Designing a minibinder for 4-oxalocrotonate tautomerase

The target is 4-oxalocrotonate tautomerase from Bacteroidota.

Target sequence: MPSIKITTASLTEDQKMELIQSITASVHSITRVPLEFIHVMIDIVGDENYAVGGQTVAQIKKISIKKQ

Starting binder: GPPPSPRLIELARRLALLFRELSPYVGISVEVNLDEDDKDGPAKILKVIVAIIGPVVKIVIKILKDSGENPEIIERIIRRIEEVYEEIKEELSS

Predicted complex (target, then binder):
């Protein structure tokens, strides 16, 4: 039984639903696992709570805006 | 089923590294788990990874377009991801 966990800094509701539906459909098509056995978990943690290399996504986005 | 080829394993590693490069700009991380301990476990995991790549790339592009920023570096990383994804699909279809 495949289990897919996606952790994101931010997603809109439309983006979240699109991701869930498209992953479920694609996994079903390629693996032939029935839809009801495909588990997708979304964890939206916030830009201030997702960090890479000691910088949060909020900090990284702030740097990108200054480059304009 | 047959074990994954060395080329498929290498392509999967390159893809993982490219997603890591993209992750700071988008803040997205994906984990795949199977409840299998059989001989085909690595090949099954790769099939699931291949299945989710297209959807994940599409949503990442949508997130970047909705933000109004799409620096050339991010676009280059996305193109590299798509190229590796196509090679993975070709390798699987043999």
């Amino acid at each position: 039984m495949p289990s897919i966990k996606i952790t994101t800094a931010s997603l809109t509701e439309d983006q979240k639903m699109e991701l869930i539906q498209s992953i479920t459909a694609s996994v079903h098509s390629i693996t032939r696992v029935p839809l009801e056995f495909i588990h997708v978990m979304i964890d939206i943690v916030g830009d201030e709570n997702y960090a890479v290399g000691g910088q949060t996504v909020a900090q990284i986005k702030k740097i990108s805006i200054k480059k304009q | 089923g047959p074990p994954p080829s060395p080329r498929l394993i290498e392509l999967a590693r390159r893809l993982a590294l490219l997603f890591r490069e993209l992750s700071p700009y988008v803040g997205i991380s994906v984990e795949v788990n199977l409840d299998e301990d059989d001989k085909d476990g690595p090949a099954k995991i790769l099939k699931v990874i291949v299945a989710i790549i297209g959807p994940v790339v599409k949503i990442v592009i949508k997130i970047l377009k909705d933000s109004g920023e799409n620096p050339e570096i991010i676009e280059r990383i996305i193109r590299r991801i798509e190229e590796v994804y196509e090679e993975i699909k070709e390798e699987l279809s043999s």

All structures and outcomes here are computed predictions, and none comes from an assay.

The first design changes the binder with Y25→F, V32→I and D35→N. The original residues only graze the target: Y25 at I60, V32 at S3 and I4, and D35 at M1. The set is predicted to be tolerated, and the starting binder remains the working design. F25 rests against the target's S64, while the other two stay peripheral, which may explain the lack of effect.

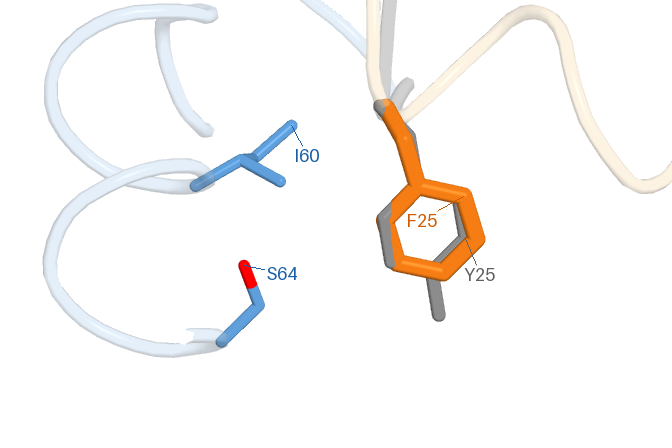
Y25→F near the target's I60 and S64, with the old side chain gray, the new one orange and target residues blue. Each close-up shows one of several predicted models, with close polar atoms joined by dashes; some don't hold up in repeat predictions, and the text doesn't count them.

Next come V26→I, E31→Y and I59→L. V26 brushes the target's A9, strand residue E31 pairs backbones with its K5, and I59, in the second helix, lies against its Q15, E18 and L19. This design ranks lower. Y31 keeps the pairing, but L59 loses the target's E18, and nearby binder residues I63 and D66 lose their contacts. Leucine may fit less well, though its effect is not isolated.

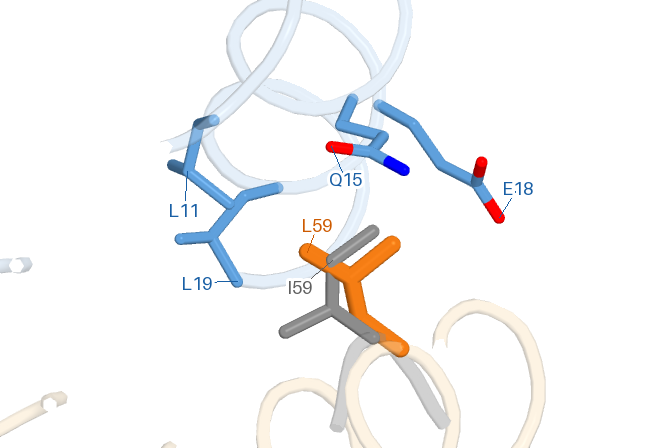
I59→L with the target's L11, Q15, E18 and L19.

In L17→R, D66→E and E69→M, only D66 starts with a lasting contact, a hydrogen bond to the target's Q15. Computed binding is about level, so nothing is kept. E66 merely skims the target's Q15 and M69 its Q68, suggesting that the hydrogen bond is dispensable.

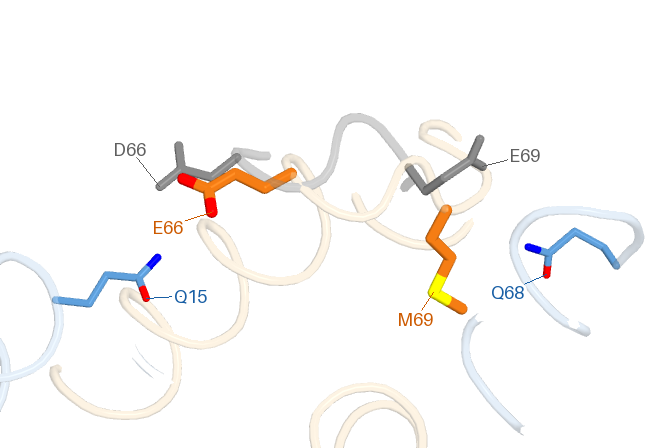
E69→M and D66→E with the target's Q15 and Q68.

The following design combines G27→P, A51→G and K62→S. G27 pairs backbones with the target's A9, A51 nestles against its S26, V27 and I30, and K62 forms a salt bridge with its E18. Computed binding goes down. P27 gains contact with the target's A9, Y50 and V57, but G51 loses its packing, S62 trades the salt bridge for a hydrogen bond to the target's Q15, and the binder's strand loses its hydrogen bonds to Y50. These losses probably outweigh the gain.

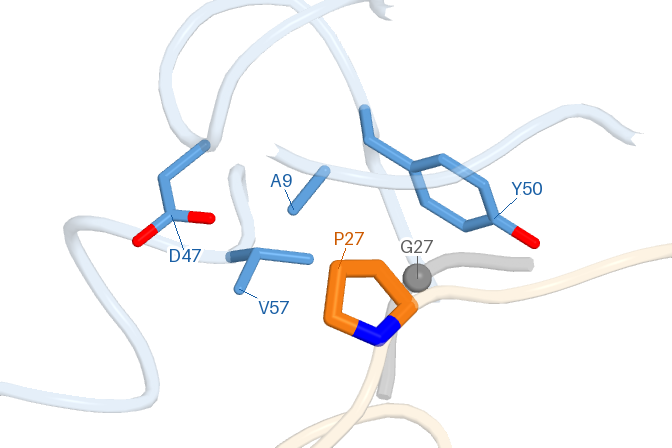
G27→P with the target's A9, D47, Y50 and V57.

N33→I and V56→N alter a strand residue paired with the target's S3 and a helix residue lightly touching its L19 and I23. The result is far inferior by the score. No reliable bound arrangement emerges, so contacts cannot explain it. One possibility is that polar asparagine is costly beside those hydrophobic target residues.

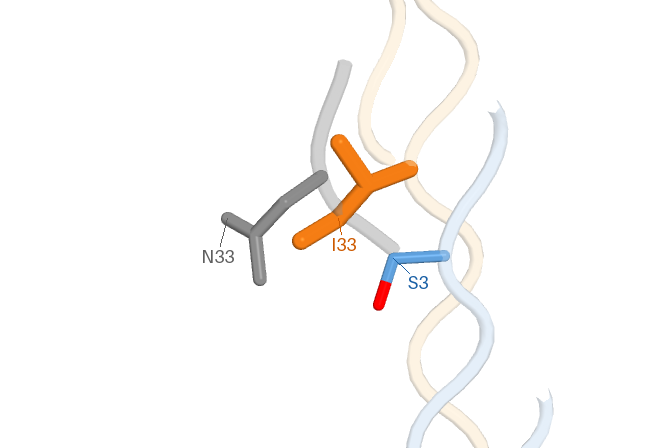
N33→I with the target's S3.

P24→G and V26→L affect the end of the first helix, where P24 leans on the target's V52 and V26 brushes its A9. The design is a poorer predicted binder. G24 retains only faint contact, and L26 adds little. Losing the rigid, nonpolar proline ring is a plausible cause.

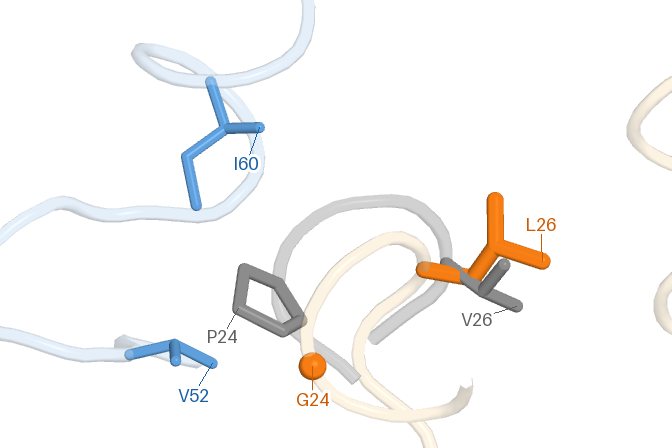
P24→G and V26→L with the target's V52 and I60.

With G27→I and I63→N, the changes fall on the glycine paired with the target's A9 and a helix residue touching its L11. This version ranks lower. N63 keeps that contact and hydrogen bonds to the target's S10 backbone. I27 reaches the target's Y50, but the A9 pairing disappears, and the binder's I28 loses its hold on I6, T8 and Y50. A branched side chain may displace the start of the strand.

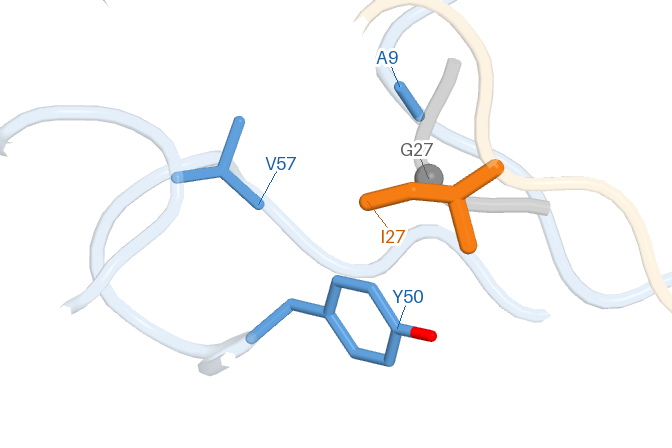
G27→I with the target's A9, Y50 and V57.

Another design pairs Y25→H with I28→Q. Y25 grazes the target's I60, while I28 covers its I6 and T8 and bonds through the backbone to its Y50. The pair is predicted to be damaging. H25 behaves much like tyrosine, whereas Q28 loses the target's I6, probably removing useful hydrophobic contact.

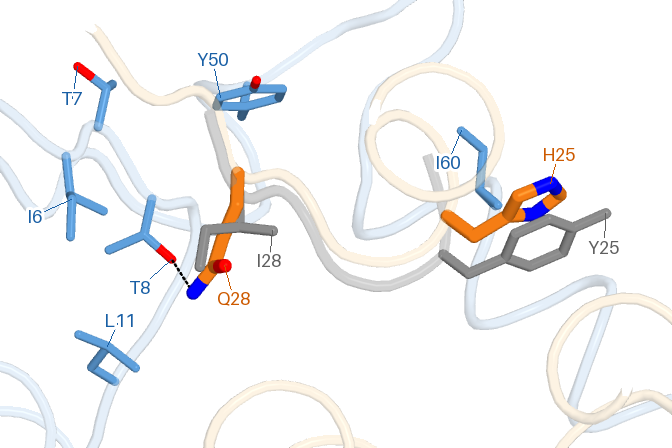
I28→Q and Y25→H with the target's I6, T7, T8, L11, Y50 and I60.

I28→S alters that same contact with the target's I6 and T8, alongside K47→H, where lysine lies against its I30. Computed binding falls. S28 hydrogen bonds to the target's T8 but leaves I6 uncovered, and H47 has little contact with I30. Both polar replacements at position 28 point to a need for nonpolar bulk, although neither is tested alone.

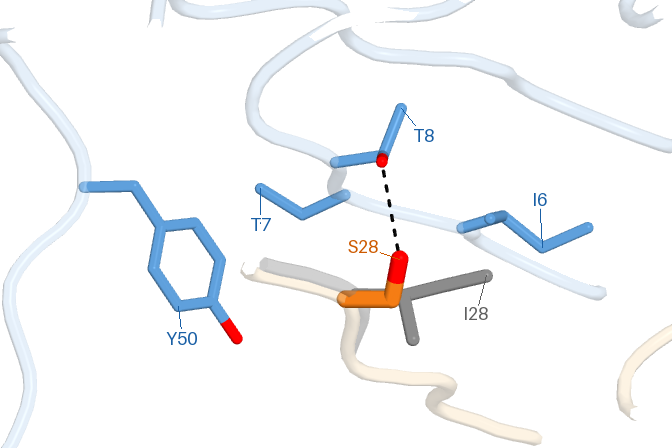
I28→S with the target's I6, T7, T8 and Y50.

G27→A and V30→A change the glycine paired with the target's A9 and a strand valine touching its I6. The ranking hardly moves, and the working design stays. A27 loses the pairing but gains the target's T8 and Y50, while A30 largely withdraws from I6. Gains and losses may balance, with alanine perhaps easier to accommodate at 27 than proline or isoleucine.

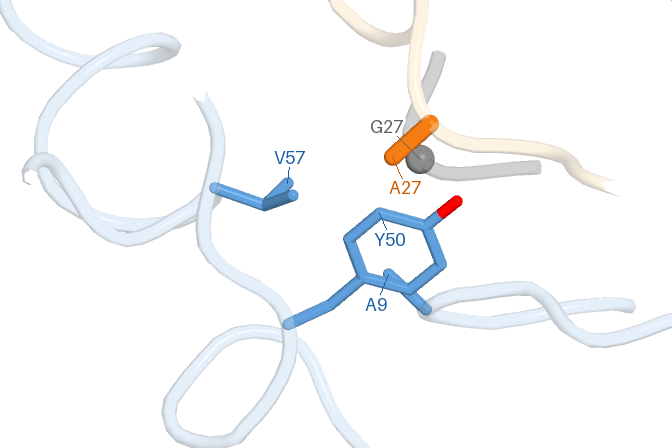
G27→A with the target's A9, Y50 and V57.

P55→E and S67→E both lie in the second helix. P55 sits against the target's S22 and I23, and S67 has no lasting partner. The result is superior by the score and becomes the working design. E55 preserves both contacts and adds hydrogen bonds to the target's S22 and S26, while E67 shows no persistent contact here. The binder's K44 also settles against the target's I30, although A51 loosens. Carboxylates pair well with serine hydroxyls, and removing proline may regularize the helix, so position 55 is the likelier contributor.

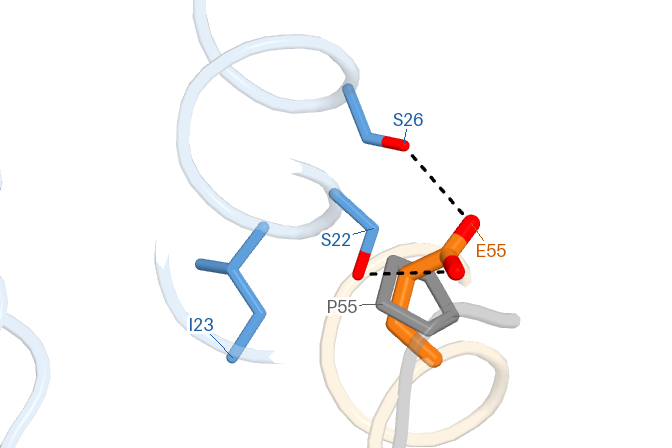
P55→E with the target's S22, I23 and S26.

On this background come N33→Y and A51→S. N33 pairs backbones with the target's S3, and A51 now only skirts its S26 and I30. Both are predicted to be tolerated but are not kept. Y33 maintains the pairing and adds side-chain contact, while S51 stays marginal. Position 33 evidently need not be asparagine.

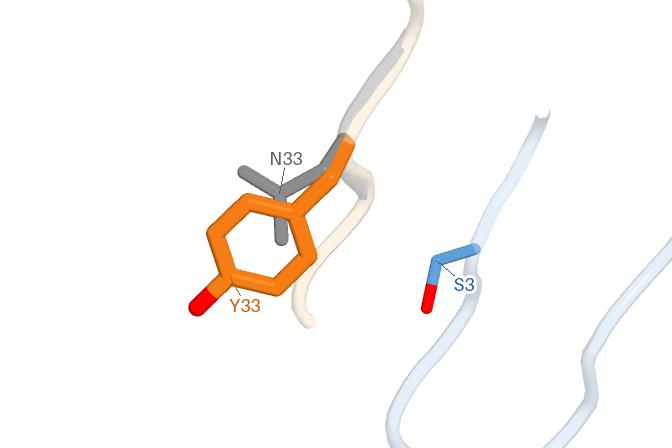
N33→Y with the target's S3.

Y25→F returns, this time with E31→D. Y25 now rests on the target's I60, and E31 pairs backbones with its K5. Computed binding is essentially unchanged, as is the working design. F25 touches the target's I60 and S64, and D31 keeps the pairing. Neither the tyrosine hydroxyl nor the glutamate's length seems important.

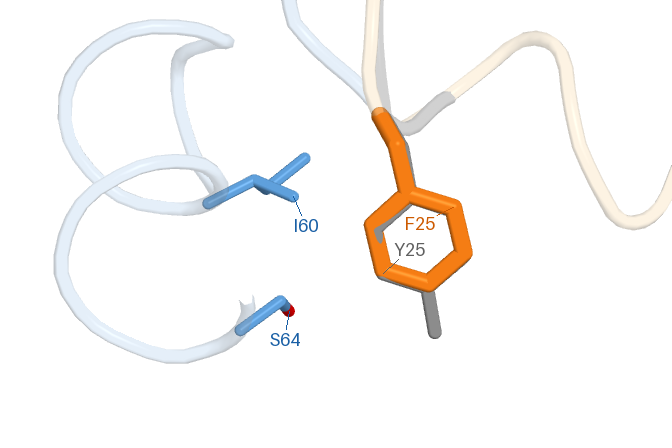
Y25→F with the target's I60 and S64.

Next are E10→R, E55→D and I59→V. E10 has no regular target contact, E55 hydrogen bonds to the target's S22 and S26, and I59 meets its E18 and L19. This is a better predicted binder, and all three changes enter the working design. R10 still has no partner. D55 keeps the bond to the target's S26 and lies against S22 and I23, while V59 touches Q15 as well as E18 and L19. The binder's V56 and K62 gain packing with the target's L19 and E18, respectively. Shorter side chains may let the helices sit closer, though no single change can be credited.

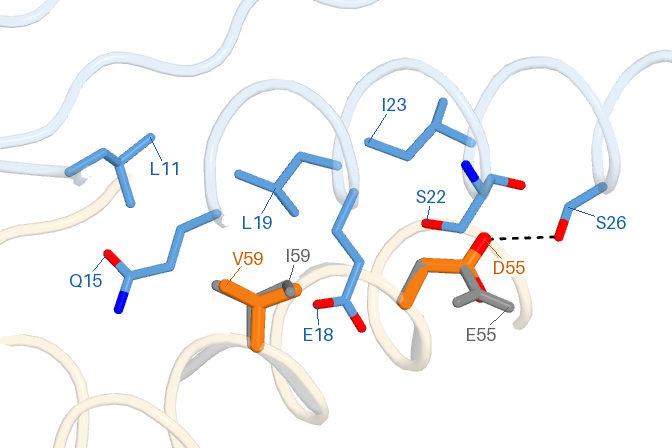
E55→D and I59→V with the target's L11, Q15, E18, L19, S22, I23 and S26.

K44→T and E69→M replace a lysine lying along the target's I30 and a loop residue whose backbone bonds to its Q68. The design ranks lower. T44 hardly reaches I30, and M69 loses its contact. Threonine probably cannot replace lysine's long nonpolar stem. E69→M was part of a tolerated set earlier, but on a different background, so it may also contribute.

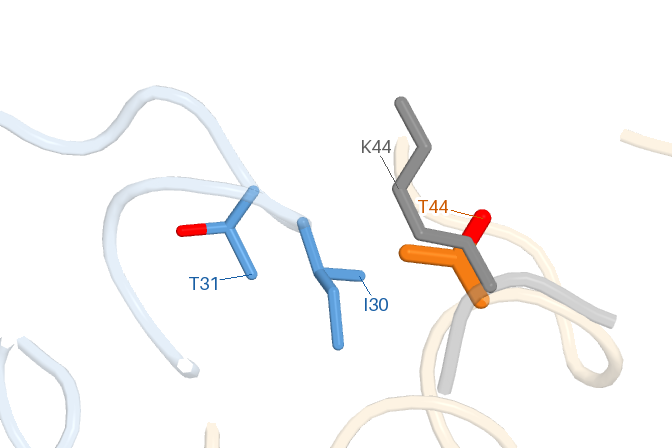
K44→T with the target's I30 and T31.

V26→L and S29→E change a valine near the target's A9 and V57 and a serine that pairs backbones with its T7 and hydrogen bonds to its Y50. Computed binding goes down. L26 makes only glancing contacts, and E29 keeps the pairing but loses the Y50 bond. The binder's E67 also loses a salt bridge that it has by now formed with the target's K61. Serine may suit Y50 better, but every design enlarging V26 also ranks lower, so the cause is uncertain.

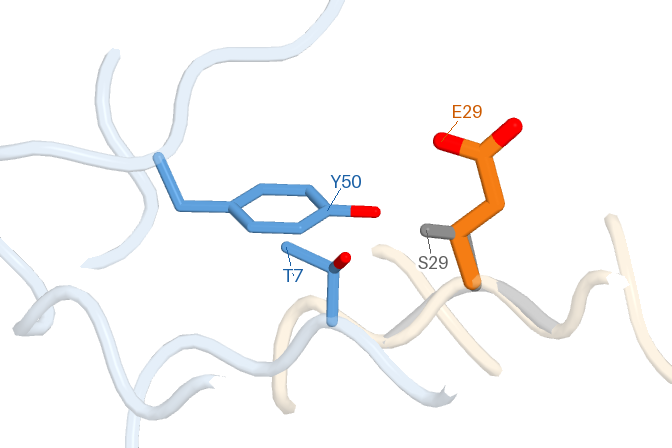
S29→E with the target's T7 and Y50.

The best design carries E10→R, P55→D, I59→V and S67→E. It ranks far higher than the starting binder, with a confidently predicted interface.

Final binder: GPPPSPRLIRLARRLALLFRELSPYVGISVEVNLDEDDKDGPAKILKVIVAIIGDVVKVVIKILKDEGENPEIIERIIRRIEEVYEEIKEELSS

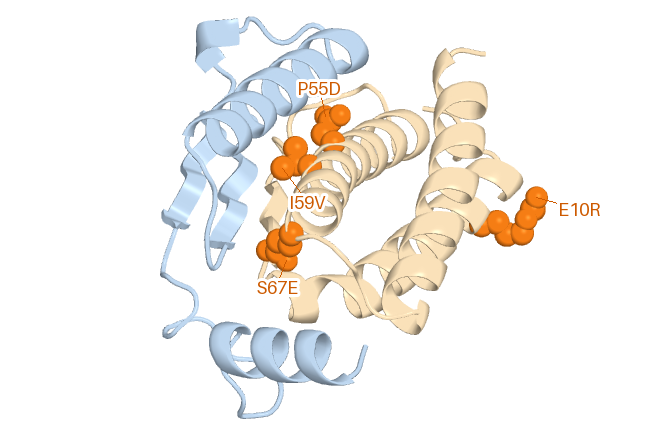
The final complex, with the target pale blue, the binder pale orange and side chains that differ from the start as orange spheres.

The predictions favor a binder that pairs a strand with the target's strand and lays a helix against its helix. Binder positions 27, 29, 31 and 33 supply backbone bonds to the target's A9, T7, K5 and S3, with some side-chain freedom at 31 and 33. Around this strand, the preferred residues are proline at 24, glycine or alanine at 27, hydrophobic isoleucine at 28 over the target's I6 and T8, and serine at 29 beside its Y50.

Along the helix, the predictions favor long lysines at 44 and 47 against the target's I30, nonpolar I52 and V56 facing its I23 and L19, an acidic residue at 55 near its S26, and compact valine at 59. The binder's K62 and E67 complement the target's E18 and K61. Since changes always come in groups, the cautions are tentative: avoid polar residues at 28 and 56, larger residues at 26 and 27, and shorter side chains at 24, 44 and 47.